Swapping residues in an antibody Fv against an Arf-GAP domain

The target is the Arf-GAP domain of uncharacterized protein C824.09c from Schizosaccharomyces pombe: ALVLKSLLREPYNKVCADCKRNEQPRWASWNLGVFICIRCSGVHRSLGVHVSRVKSVDLDSWTDEQTENMTRWGNERANLYWEAKLAGGHVPSDSKIATFIKTKYEFKKWVLYPEIPSPE

The starting Fv, with VH and VL each numbered sequentially: VH: EVQLVQSGAEVKKPGSSVKVSCKASGGTFSNFGISWVRQAPGQGLEWMGGIILLIRKINYAQKFQGRVTITADESTSTAYMELSSLRSEDTAVYYCARIRSKSFGALDSWGQGTLVTVSS VL: NFMLTQPHSVSESPGKTVTISCTRSSGSIGDNFVYWYQQRPGSAPTTVIYRNSDRPSGVPDRFSGSIDSSSNSASLTISGLKTEDEADYYCQSGDDIDDGTVFGGGTKLTVL

This is the structural model for those sequences.
């Protein structure tokens, strides 16, 4: 609700965490703490709930725990972890986005550590 | 609002080393990084390397590999760049700049510059 | 590695529009963010374009950035030129392989 609207005003949350192109993301993976566009959210759903748990910012009900996790992470901190070993300026192509998302979250190719840390 | 203040100008002899400091204020030092960029008289900008503290990432431009060392002291919010085996062509203004994301090129605040003159 | 090539100089009259190109020698310009910096004489650089096309706070909307995949280049466009826009302009982009970053050679903009 109001917390999510406030978070979406932060500069890094105004652009999809994964494709880096689509502005004003209105979907989220609440367990991963990222705001994503509708197209990337579809790819997240295909990974399964053990990897990514997708909600609409606008249409779904949010628990306090889910909202708090978005506050603790957000796109900037999440990508510092999930894309730590990825070249810092990389932009995935549209044709490779599904593979990119799978490689990022399912295979964890670019994480700094295999264990997910507490965000700062 | 992050401000970067660099150490003063230096005159060095060929073969010696120089260590330039860059003190950050107005933010949490560990949440961002520092790139070092130099500019020889009448020339363009040249990236030397950088450090991103949160993800423990240090990278050097290939041209300077082996001669440059970049370090940081979180307790004083100060980054350092040391360039060894100085030559006359190392005469330049050396800038530090804040890295706002995970990319060494995502620079948003610049120090005032430090003139290093290498002469016999 | 790769190079970013910019014209050495461009000039244009006040009120007109100028475009400064930044051509990437290898790899796709679209696969890494492009940044643009302005440097007035005697001053440190400042950022005018962030992540291809975003303007930092305080940068006038007459500054714009774009990517052209067909020419493998980025462009900085400055409309409504003012004399204070006279400066050196640098593009910058990275490489997926070594995570390094490279500046273009710089372009001196003269406002006649």
């Amino acid at each position: 609700a109001l917390v999510l609207k406030s978070l979406l005003r932060e500069p890094y949350n105004k652009v999809c965490a994964d494709c880096k192109r689509n502005e004003q993301p209105r979907w989220a993976s609440w367990n991963l703490g990222v705001f994503i566009c509708i197209r990337c959210s579809g790819v997240h759903r295909s990974l399964g709930v053990h990897v990514s748990r997708v909600k609409s910012v606008d249409l779904d009900s949010w628990t306090d725990e889910q909202t708090e996790n978005m506050t603790r992470w957000g796109n900037e901190r999440a990508n510092l972890y999930w894309e730590a070993k990825l070249a810092g300026g990389h932009v995935p192509s549209d044709s490779k986005i599904a593979t990119f998302i799978k490689t990022k979250y399912e295979f964890k190719k670019w994480v700094l550590y295999p264990e997910i840390p507490s965000p700062e | 609002e992050v401000q970067l203040v660099q150490s003063g100008a230096e005159v060095k002899k060929p073969g010696s080393s120089v260590k330039v400091s860059c003190k950050a204020s107005g933010g949490t030092f560990s949440n961002f990084g520092i790139s070092w960029v130099r500019q020889a008289p009448g020339q363009g900008l040249e990236w030397m390397g950088g450090i991103i503290l949160l993800i423990r990432k240090i990278n050097y431009a290939q041209k300077f590999q082996g001669r440059v060392t970049i370090t940081a002291d979180e307790s004083t919010s100060t980054a350092y760049m040391e360039l060894s085996s100085l030559r006359s062509e190392d005469t330049a203004v050396y800038y530090c700049a804040r890295i706002r994301s995970k990319s060494f090129g995502a620079l948003d605040s610049w120090g005032q510059g430090t003139l290093v003159t290498v002469s016999s | 590695n790769f190079m970013l090539t910019q014209p050495h100089s461009v000039s244009e009259s006040p009120g007109k529009t100028v475009t400064i190109s930044c051509t990437r020698s290898s790899g796709s310009i679209g696969d890494n963010f492009v940044y643009w910096y302005q440097q007035r004489p005697g001053s440190a650089p400042t950022t005018v374009i962030y992540r291809n096309s975003d303007r930092p706070s305080g940068v006038p909307d007459r500054f714009s950035g774009s990517i052209d995949s067909s020419s493998n280049s980025a462009s900085l466009t400055i409309s409504g030129l003012k004399t204070e826009d006279e400066a050196d302009y640098y593009c910058q982009s990275g490489d997926d392989i070594d995570d390094g970053t490279v500046f273009g050679g710089g372009t001196k903009l003269t406002v006649l």

Every structure and binding effect described here is a computational prediction, with nothing measured.

Round 1 tries VL Asp95Val, at a CDR-L3 aspartate that only grazes target Ala87. Modeling suggests a large loss of affinity, so the starting design remains the running best. The variant has no reliable bound arrangement. Such a faint contact can't explain that, though the aspartate may help shape its own loop.

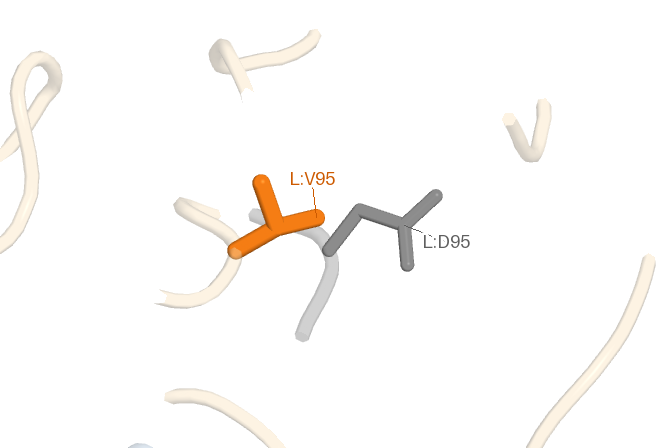
VL Asp95Val, with the earlier binder overlaid on the new pose; old side chains are gray, new ones orange, and target residues (none in range here) blue. The close-ups each come from a single predicted structure, whose polar contacts are dashed; only those that persist from model to model count as bonds in the text.

Round 2 pairs VH Ile55Val with VH Lys57Tyr in CDR-H2. The isoleucine rests against target Leu80 and Ala84, and the lysine hydrogen-bonds to the backbone of target Ala84 and Leu86. Predicted binding heads sharply downward, and both swaps are dropped. No dependable complex emerges, perhaps because the pair trims a hydrophobic contact while removing the amine that holds the target backbone.

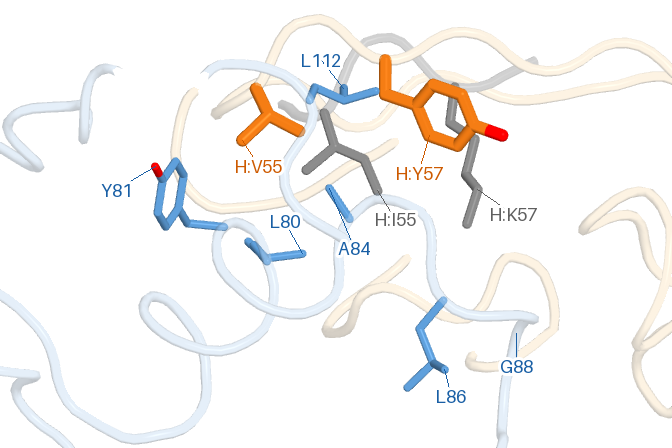
VH Ile55Val and Lys57Tyr, with target Leu80, Tyr81, Ala84 and Leu86.

Round 3 makes VH Gly105Ala, at a CDR-H3 position with no lasting target contact. Against the running best, predicted binding is better, and the swap carries forward. The alanine makes no lasting contact either. Elsewhere, VL Tyr50 loses its hydrogen bond to target Tyr12, and an unfavorable approach between VL Asp54 and target Glu23 disappears. Relief of that repulsion could help, as could a stiffer loop, since alanine allows fewer backbone conformations than glycine.

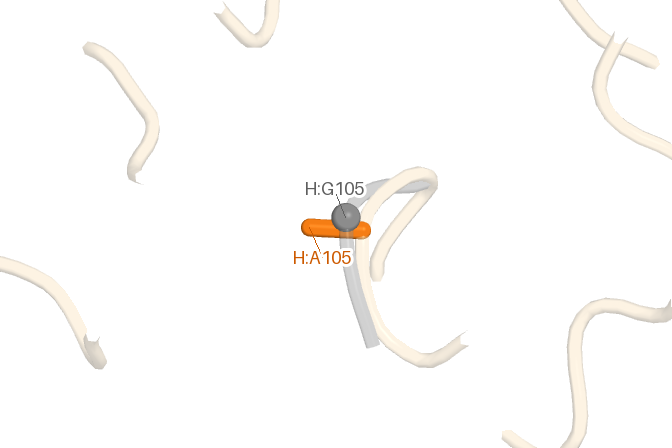
VH Gly105Ala, with no target residue in range.

Round 4 takes VH Lys57Tyr alone, replacing the lysine that bonds to the backbone of target Ala84 and Leu86. With this swap, predicted affinity falls steeply, so the lysine stays. The Fv can't be placed with confidence. In this setting, tyrosine apparently doesn't make up for those hydrogen bonds.

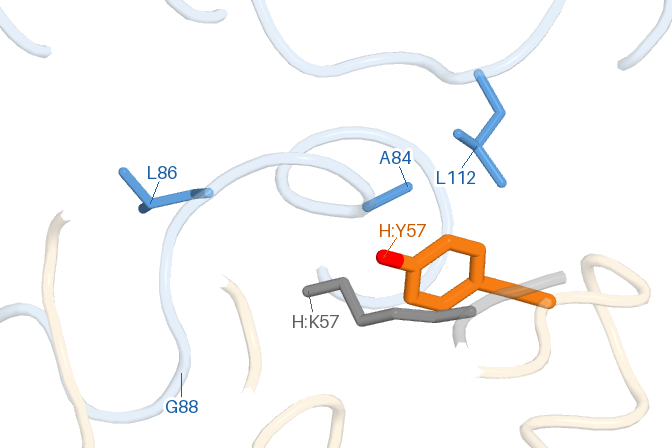
VH Lys57Tyr, with target Ala84, Leu86, Gly88 and Leu112.

Round 5 is VL Asn32Phe, at a CDR-L1 asparagine lying against target Gly89. What it produces is much weaker predicted binding, and it is discarded. There is no trustworthy complex to inspect, but a phenyl ring may be too bulky so near the backbone of the target loop.

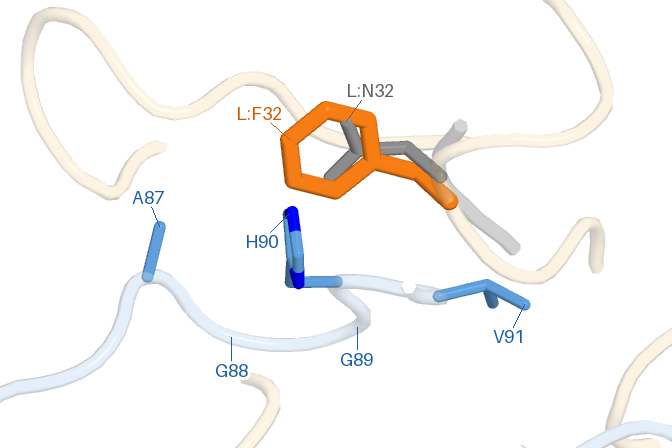
VL Asn32Phe, with the target loop from Ala87 to Val91.

Round 6 tries VH Ser103Asn, where the CDR-H3 serine touches target Gly88. Modeling suggests the binder loses much of its affinity, so the serine is kept. The binding geometry becomes uncertain. One possibility is that the amide fits poorly beside the target loop in this orientation.

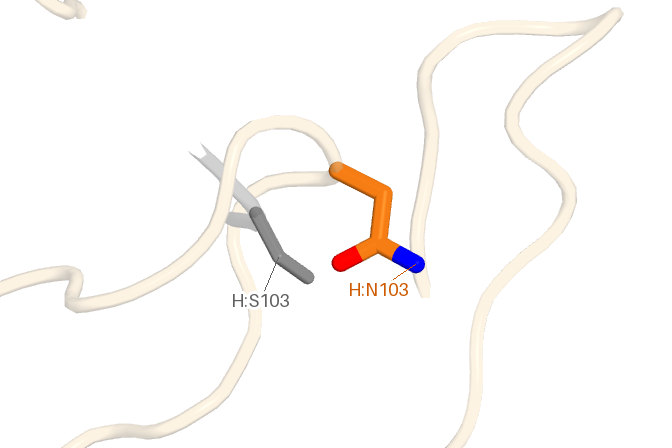
VH Ser103Asn, with the earlier binder overlaid and no target residue in range.

Round 7 combines VH Ile55Phe with VL Asn32Glu, Phe33Thr and Asp95Trp. VH Ile55 touches target Leu80, Ala84 and Leu112, VL Asn32 meets target Gly89, and VL Asp95 grazes target Ala87. VL Phe33 lies against target Lys20, Gly89 and Val91, with a main-chain hydrogen bond to that glycine. The predicted direction is steeply downward, and none is kept. No convincing complex forms. Losing the well-placed ring is a plausible cause, but the swaps can't be separated.

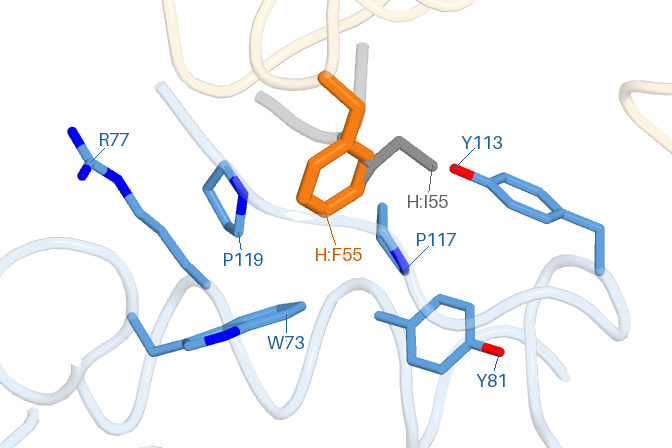
VH Ile55Phe, with the earlier binder overlaid, near target Trp73, Arg77, Tyr81 and Tyr113.

Round 8 combines VH Gly33Ala, Ile55Val and Lys57Tyr with VL Asp98Thr. The CDR-H1 glycine and CDR-L3 aspartate have no persistent target contacts. The isoleucine touches target Leu80, Ala84 and Leu112, and the lysine bonds to the backbone of target Ala84 and Leu86. Compared with the running best, modeled binding is better, and all four carry forward.

The Fv shifts on the target. VH Val55 now meets target Tyr81 and Leu112, and VH Tyr57 lies across target Ala84, Lys85 and Leu112. VH Asn31 reaches target Arg77, and VH Ile52 reaches target Leu80 and Ala84. Meanwhile, VH Lys102 gives up its salt bridge to target Glu83, and both it and VH Ser103 leave target Gly88. Broader packing along the helix probably pays for those losses. The same CDR-H2 pair fares badly in round 2, so it seems to need some help from VH Ala33, VH Ala105 or VL Thr98.

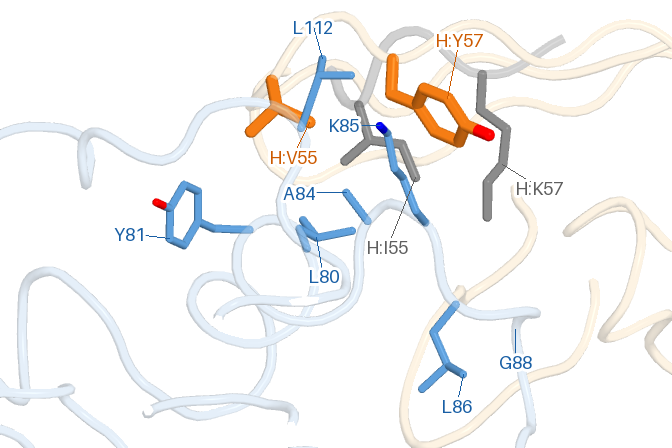
VH Ile55Val and Lys57Tyr, with target Leu80, Tyr81, Ala84, Lys85 and Leu112.

Round 9 makes VH Arg56Leu, at a CDR-H2 arginine that just brushes target Leu112. With this swap, predicted affinity stays about where it was, and the arginine is retained. Leucine brushes the same residue, while VH Leu54 picks up target Tyr81 and VL Asn32 loses target Gly89 and His90. The position is probably too peripheral to reward a hydrophobic side chain.

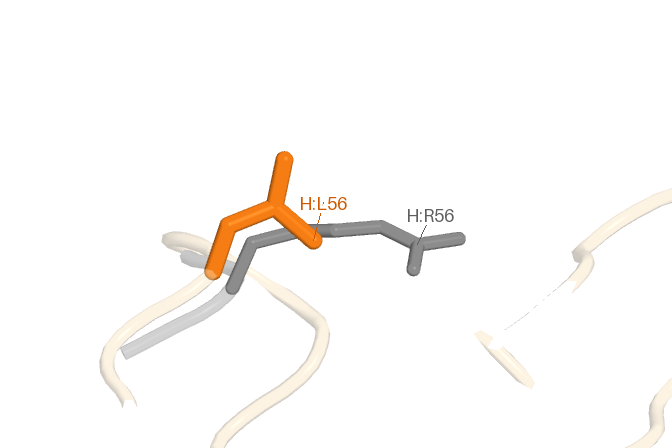
VH Arg56Leu, with no target residue in range.

Round 10 is VH Ser103Trp, with the serine now resting on target Lys20. What it produces is essentially unaltered predicted binding, so it isn't adopted. Tryptophan reaches target Tyr12, Val15 and Lys20, but VH Phe104 loses target Val15, VH Asn31 loses target Arg77, and VH Val55 loses target Leu112. There appears to be room for the ring, with gains and losses canceling.

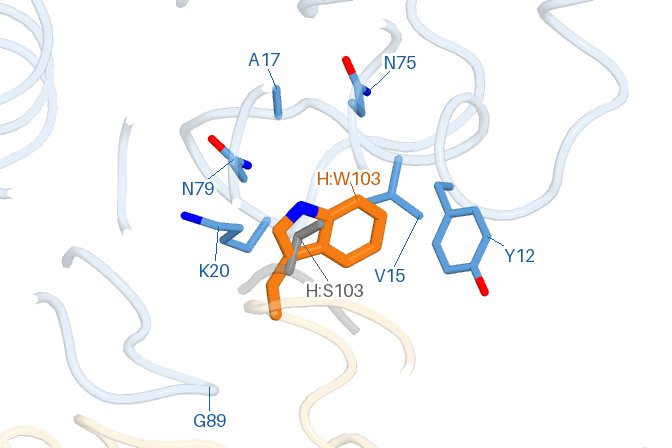
VH Ser103Trp, with target Tyr12, Val15, Lys20 and Asn79.

Round 11 pairs VH Ala106Ser in CDR-H3 with VL Thr101Gln in CDR-L3, where neither old residue holds a target contact. Modeling suggests the binder roughly retains its affinity, and the running best stands. The new residues also stay off the target. Hydrogen bonds appear elsewhere, including VH Ser103 to target Asn79, but lost contacts such as VL Asp99 with target Lys85 may offset them.

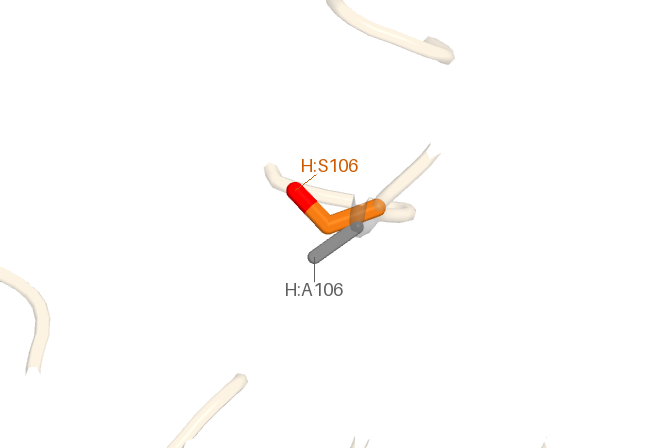
VH Ala106Ser, with no target residue in range.

Round 12 tries VH Tyr57Lys and VH Phe104Tyr. The old tyrosine covers target Ala84, Lys85 and Leu112, and the CDR-H3 phenylalanine covers target Pro11, Tyr12 and Val15. Predicted binding moves downward, so both swaps are dropped. VH Lys57 bonds to the backbone of target Ala84 but misses target Leu112, and VH Tyr104 keeps only target Tyr12. Reduced nonpolar contact may outweigh a new salt bridge from VH Arg100 to target Glu10, though either swap could be responsible.

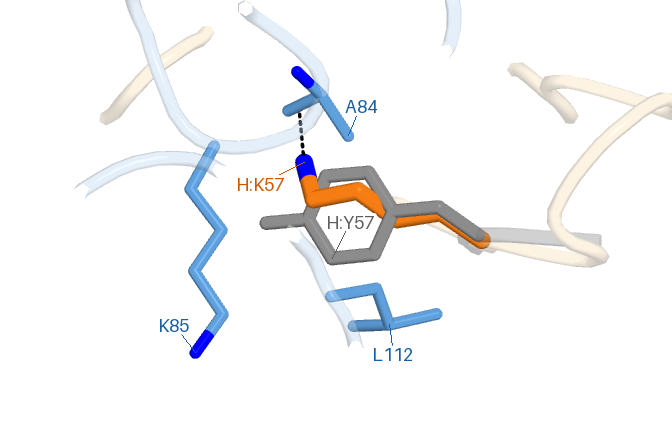
VH Tyr57Lys, with target Ala84, Lys85 and Leu112.

Round 13 makes VH Lys102Phe. This CDR-H3 lysine lies along target Asn79, Leu80, Glu83 and Ala84 and hydrogen-bonds to the backbone of target Leu86. Against the running best, computed binding is far worse, and the lysine stays. No credible placement is found. The end of a helix exposes carbonyls that suit an amine, and a phenyl ring probably leaves them unsatisfied.

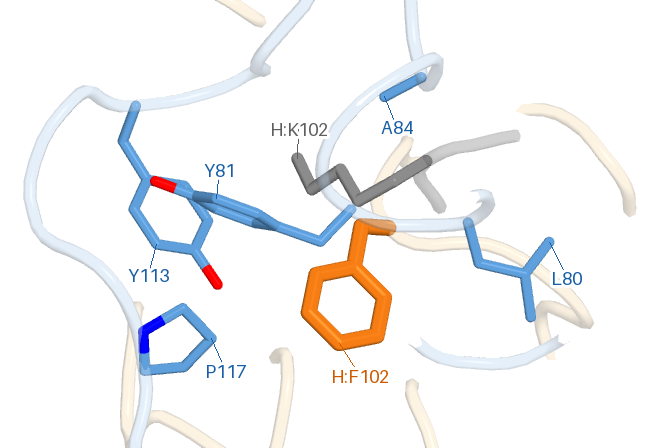
VH Lys102Phe, with the earlier binder overlaid, near target Leu80, Tyr81 and Ala84.

Round 14 pairs VH Lys102Leu, at that same helix-binding lysine, with VL Asp31Ile, at a CDR-L1 residue whose backbone bonds to target His90 and Val91. With these swaps, predicted affinity falls a long way, and neither is kept. The complex is too uncertain to read. Losing the amine would fit round 13, but the VL swap may contribute.

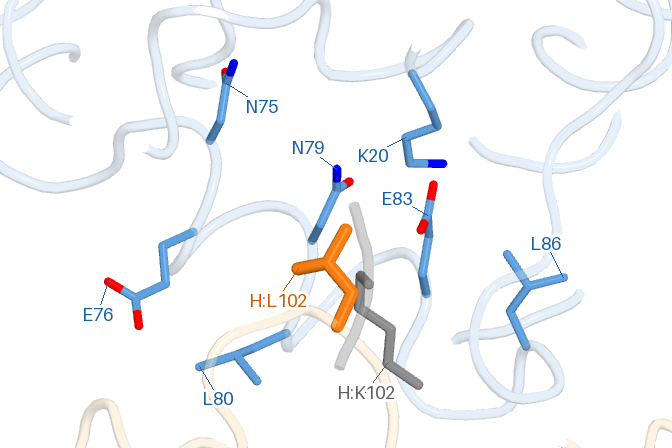
VH Lys102Leu, with target Asn79, Leu80, Glu83 and Leu86.

Round 15 takes VH Ala106Ser alone, at an alanine with no sustained target contact. What it produces is tighter predicted binding, and it joins the running best. The serine stays off the target, VH Ser103 gains a hydrogen bond to target Asn79, and VL Asn32 loses target Gly89 and His90. That new bond also appears without benefit in round 11, so the contacts don't settle the cause. The comparison suggests VL Thr101Gln cancels the gain there.

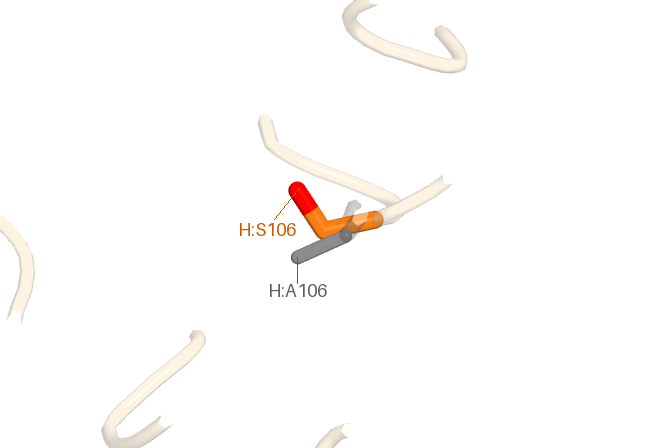
VH Ala106Ser, with no target residue close enough to draw.

Round 16 tries VH Tyr57Lys alone, removing the ring from target Ala84, Lys85 and Leu112. Modeling suggests a large affinity loss, so tyrosine stays. Lysine touches the same residues and bonds to the backbone of target Ala84. However, VH Lys102 loses its contact with target Leu80 and its bond to the backbone of target Glu83, and VL Asp54 again nears target Glu23. The preference of round 4 has reversed, probably because the ring now supports the shifted orientation.

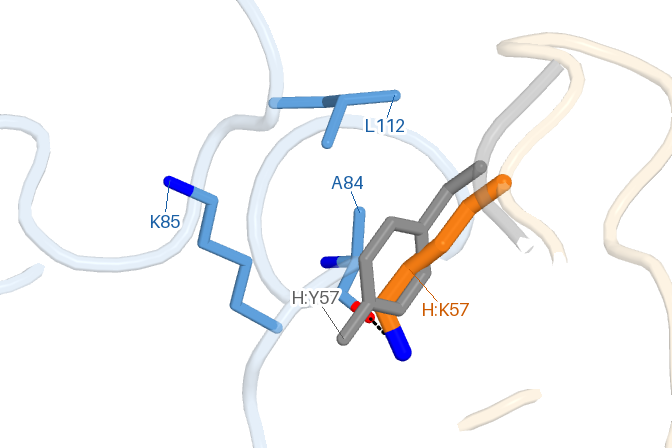
VH Tyr57Lys, beside target Ala84, Lys85 and Leu112.

Round 17 is VL Arg51Leu, at a CDR-L2 arginine that touches target Val15 and forms a salt bridge with target Glu23. Predicted binding shows no clear move either way, and the arginine remains. Leucine only skims target Val15 and Asn22. VL Asp54 gains a hydrogen bond to that asparagine as other contacts reshuffle. The salt bridge seems dispensable, perhaps because these changes compensate.

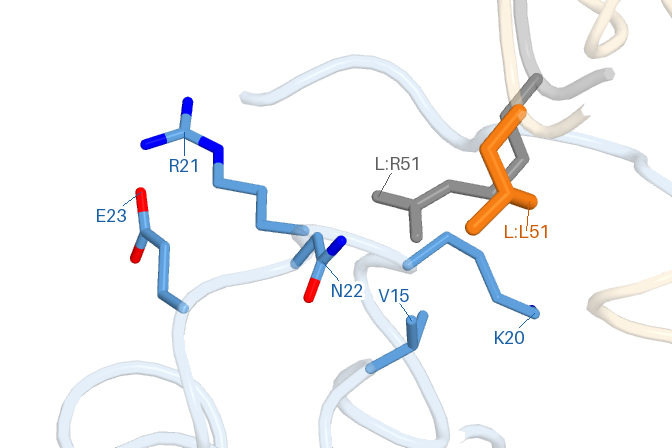
VL Arg51Leu, with target Val15, Lys20, Asn22 and Glu23.

Round 18 combines VH Asn31Gly, Val55Ile and Lys102Arg with VL Phe33Trp. The asparagine bonds to target Arg77, and the valine touches target Tyr81, Leu112 and Tyr113. The lysine lies along the helix and bonds to the backbone of target Glu83, Ala84, Leu86 and Gly89, while the phenylalanine meets target Lys20, Gly89 and Val91. Relative to the running best, predicted binding is far worse, and all are dropped. The Fv finds no dependable position. Enlarging several closely fitted side chains may crowd the interface, but no single swap can be blamed.

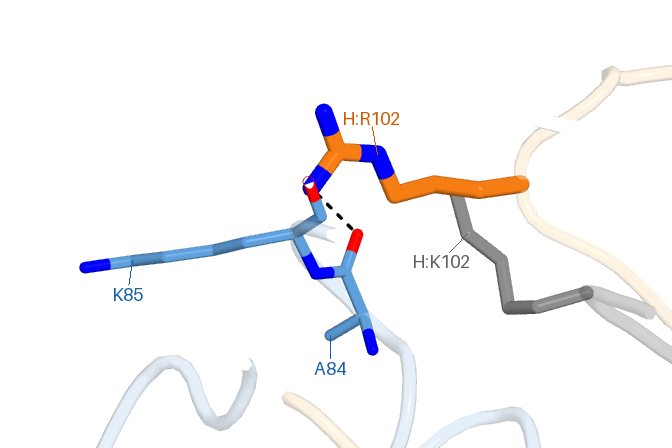
VH Lys102Arg, with the earlier binder overlaid, near target Ala84 and Lys85.

Round 19 pairs VH Phe104Asn with VL Thr101Gln. The phenylalanine rests on target Pro11, Tyr12 and Val15, while the threonine has no regular target contact. With these swaps, predicted affinity rises, and both are kept. Neither new residue holds a target contact, but VH Arg98 gains a hydrogen bond to target Tyr12, and VH Ser103 loses its bond to target Asn79. This design differs from the round 11 variant only by VH Phe104Asn, which points indirectly to that swap. Removing the ring may let the arginine reach the tyrosine.

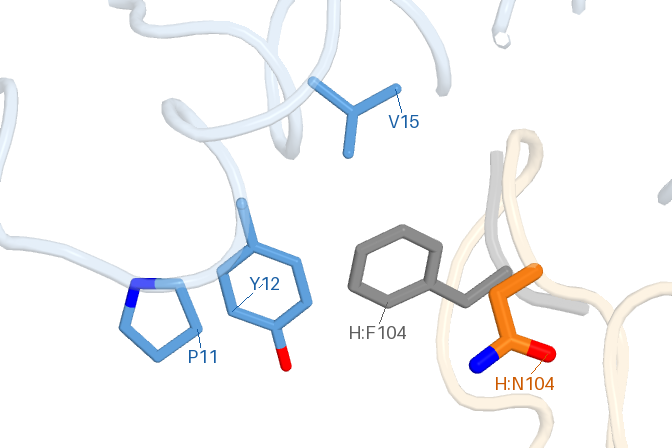
VH Phe104Asn, with target Pro11, Tyr12 and Val15.

The overall best carries VH Gly33Ala, Ile55Val, Lys57Tyr, Phe104Asn, Gly105Ala and Ala106Ser, plus VL Asp98Thr and Thr101Gln. Its interface is confidently modeled, and it is predicted to bind far better than the start. Its sequence is: VH: EVQLVQSGAEVKKPGSSVKVSCKASGGTFSNFAISWVRQAPGQGLEWMGGIILLVRYINYAQKFQGRVTITADESTSTAYMELSSLRSEDTAVYYCARIRSKSNASLDSWGQGTLVTVSS VL: NFMLTQPHSVSESPGKTVTISCTRSSGSIGDNFVYWYQQRPGSAPTTVIYRNSDRPSGVPDRFSGSIDSSSNSASLTISGLKTEDEADYYCQSGDDITDGQVFGGGTKLTVL

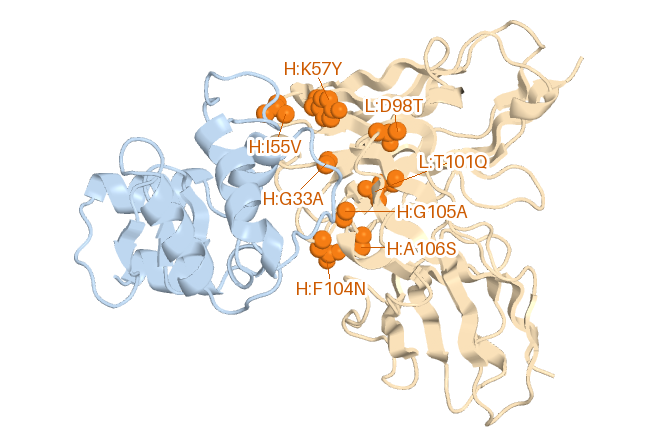
The whole final complex, with the target pale blue, the binder pale orange and side chains that differ from the start as orange spheres.

The predictions favor a binder that grips the target helix around Arg77 to Glu83 and the following loop through Val91. They favor lysine at VH 102, whose slender chain lies along the helix and whose amine can bond to backbone carbonyls. Nonpolar VH Ile52, Leu54 and Val55 cover target Leu80, Tyr81 and Ala84, and tyrosine is preferred at VH 57 once the accompanying swaps are present. VL Asp31, Asn32 and Phe33 hold the target loop through main-chain bonds and close packing, with VL Asp96 bonding to target His90.

Around target Tyr12, the favored CDR-H3 keeps VH Arg98 and Arg100 and has small or polar residues at VH 104 to 106. The predictions argue against hydrophobic replacements for VH Lys102 or VL Asp95, and against a bulky ring at VL 32. Extra hydrophobic surface at VH 56, VH 103 or VL 51 brings no predicted gain.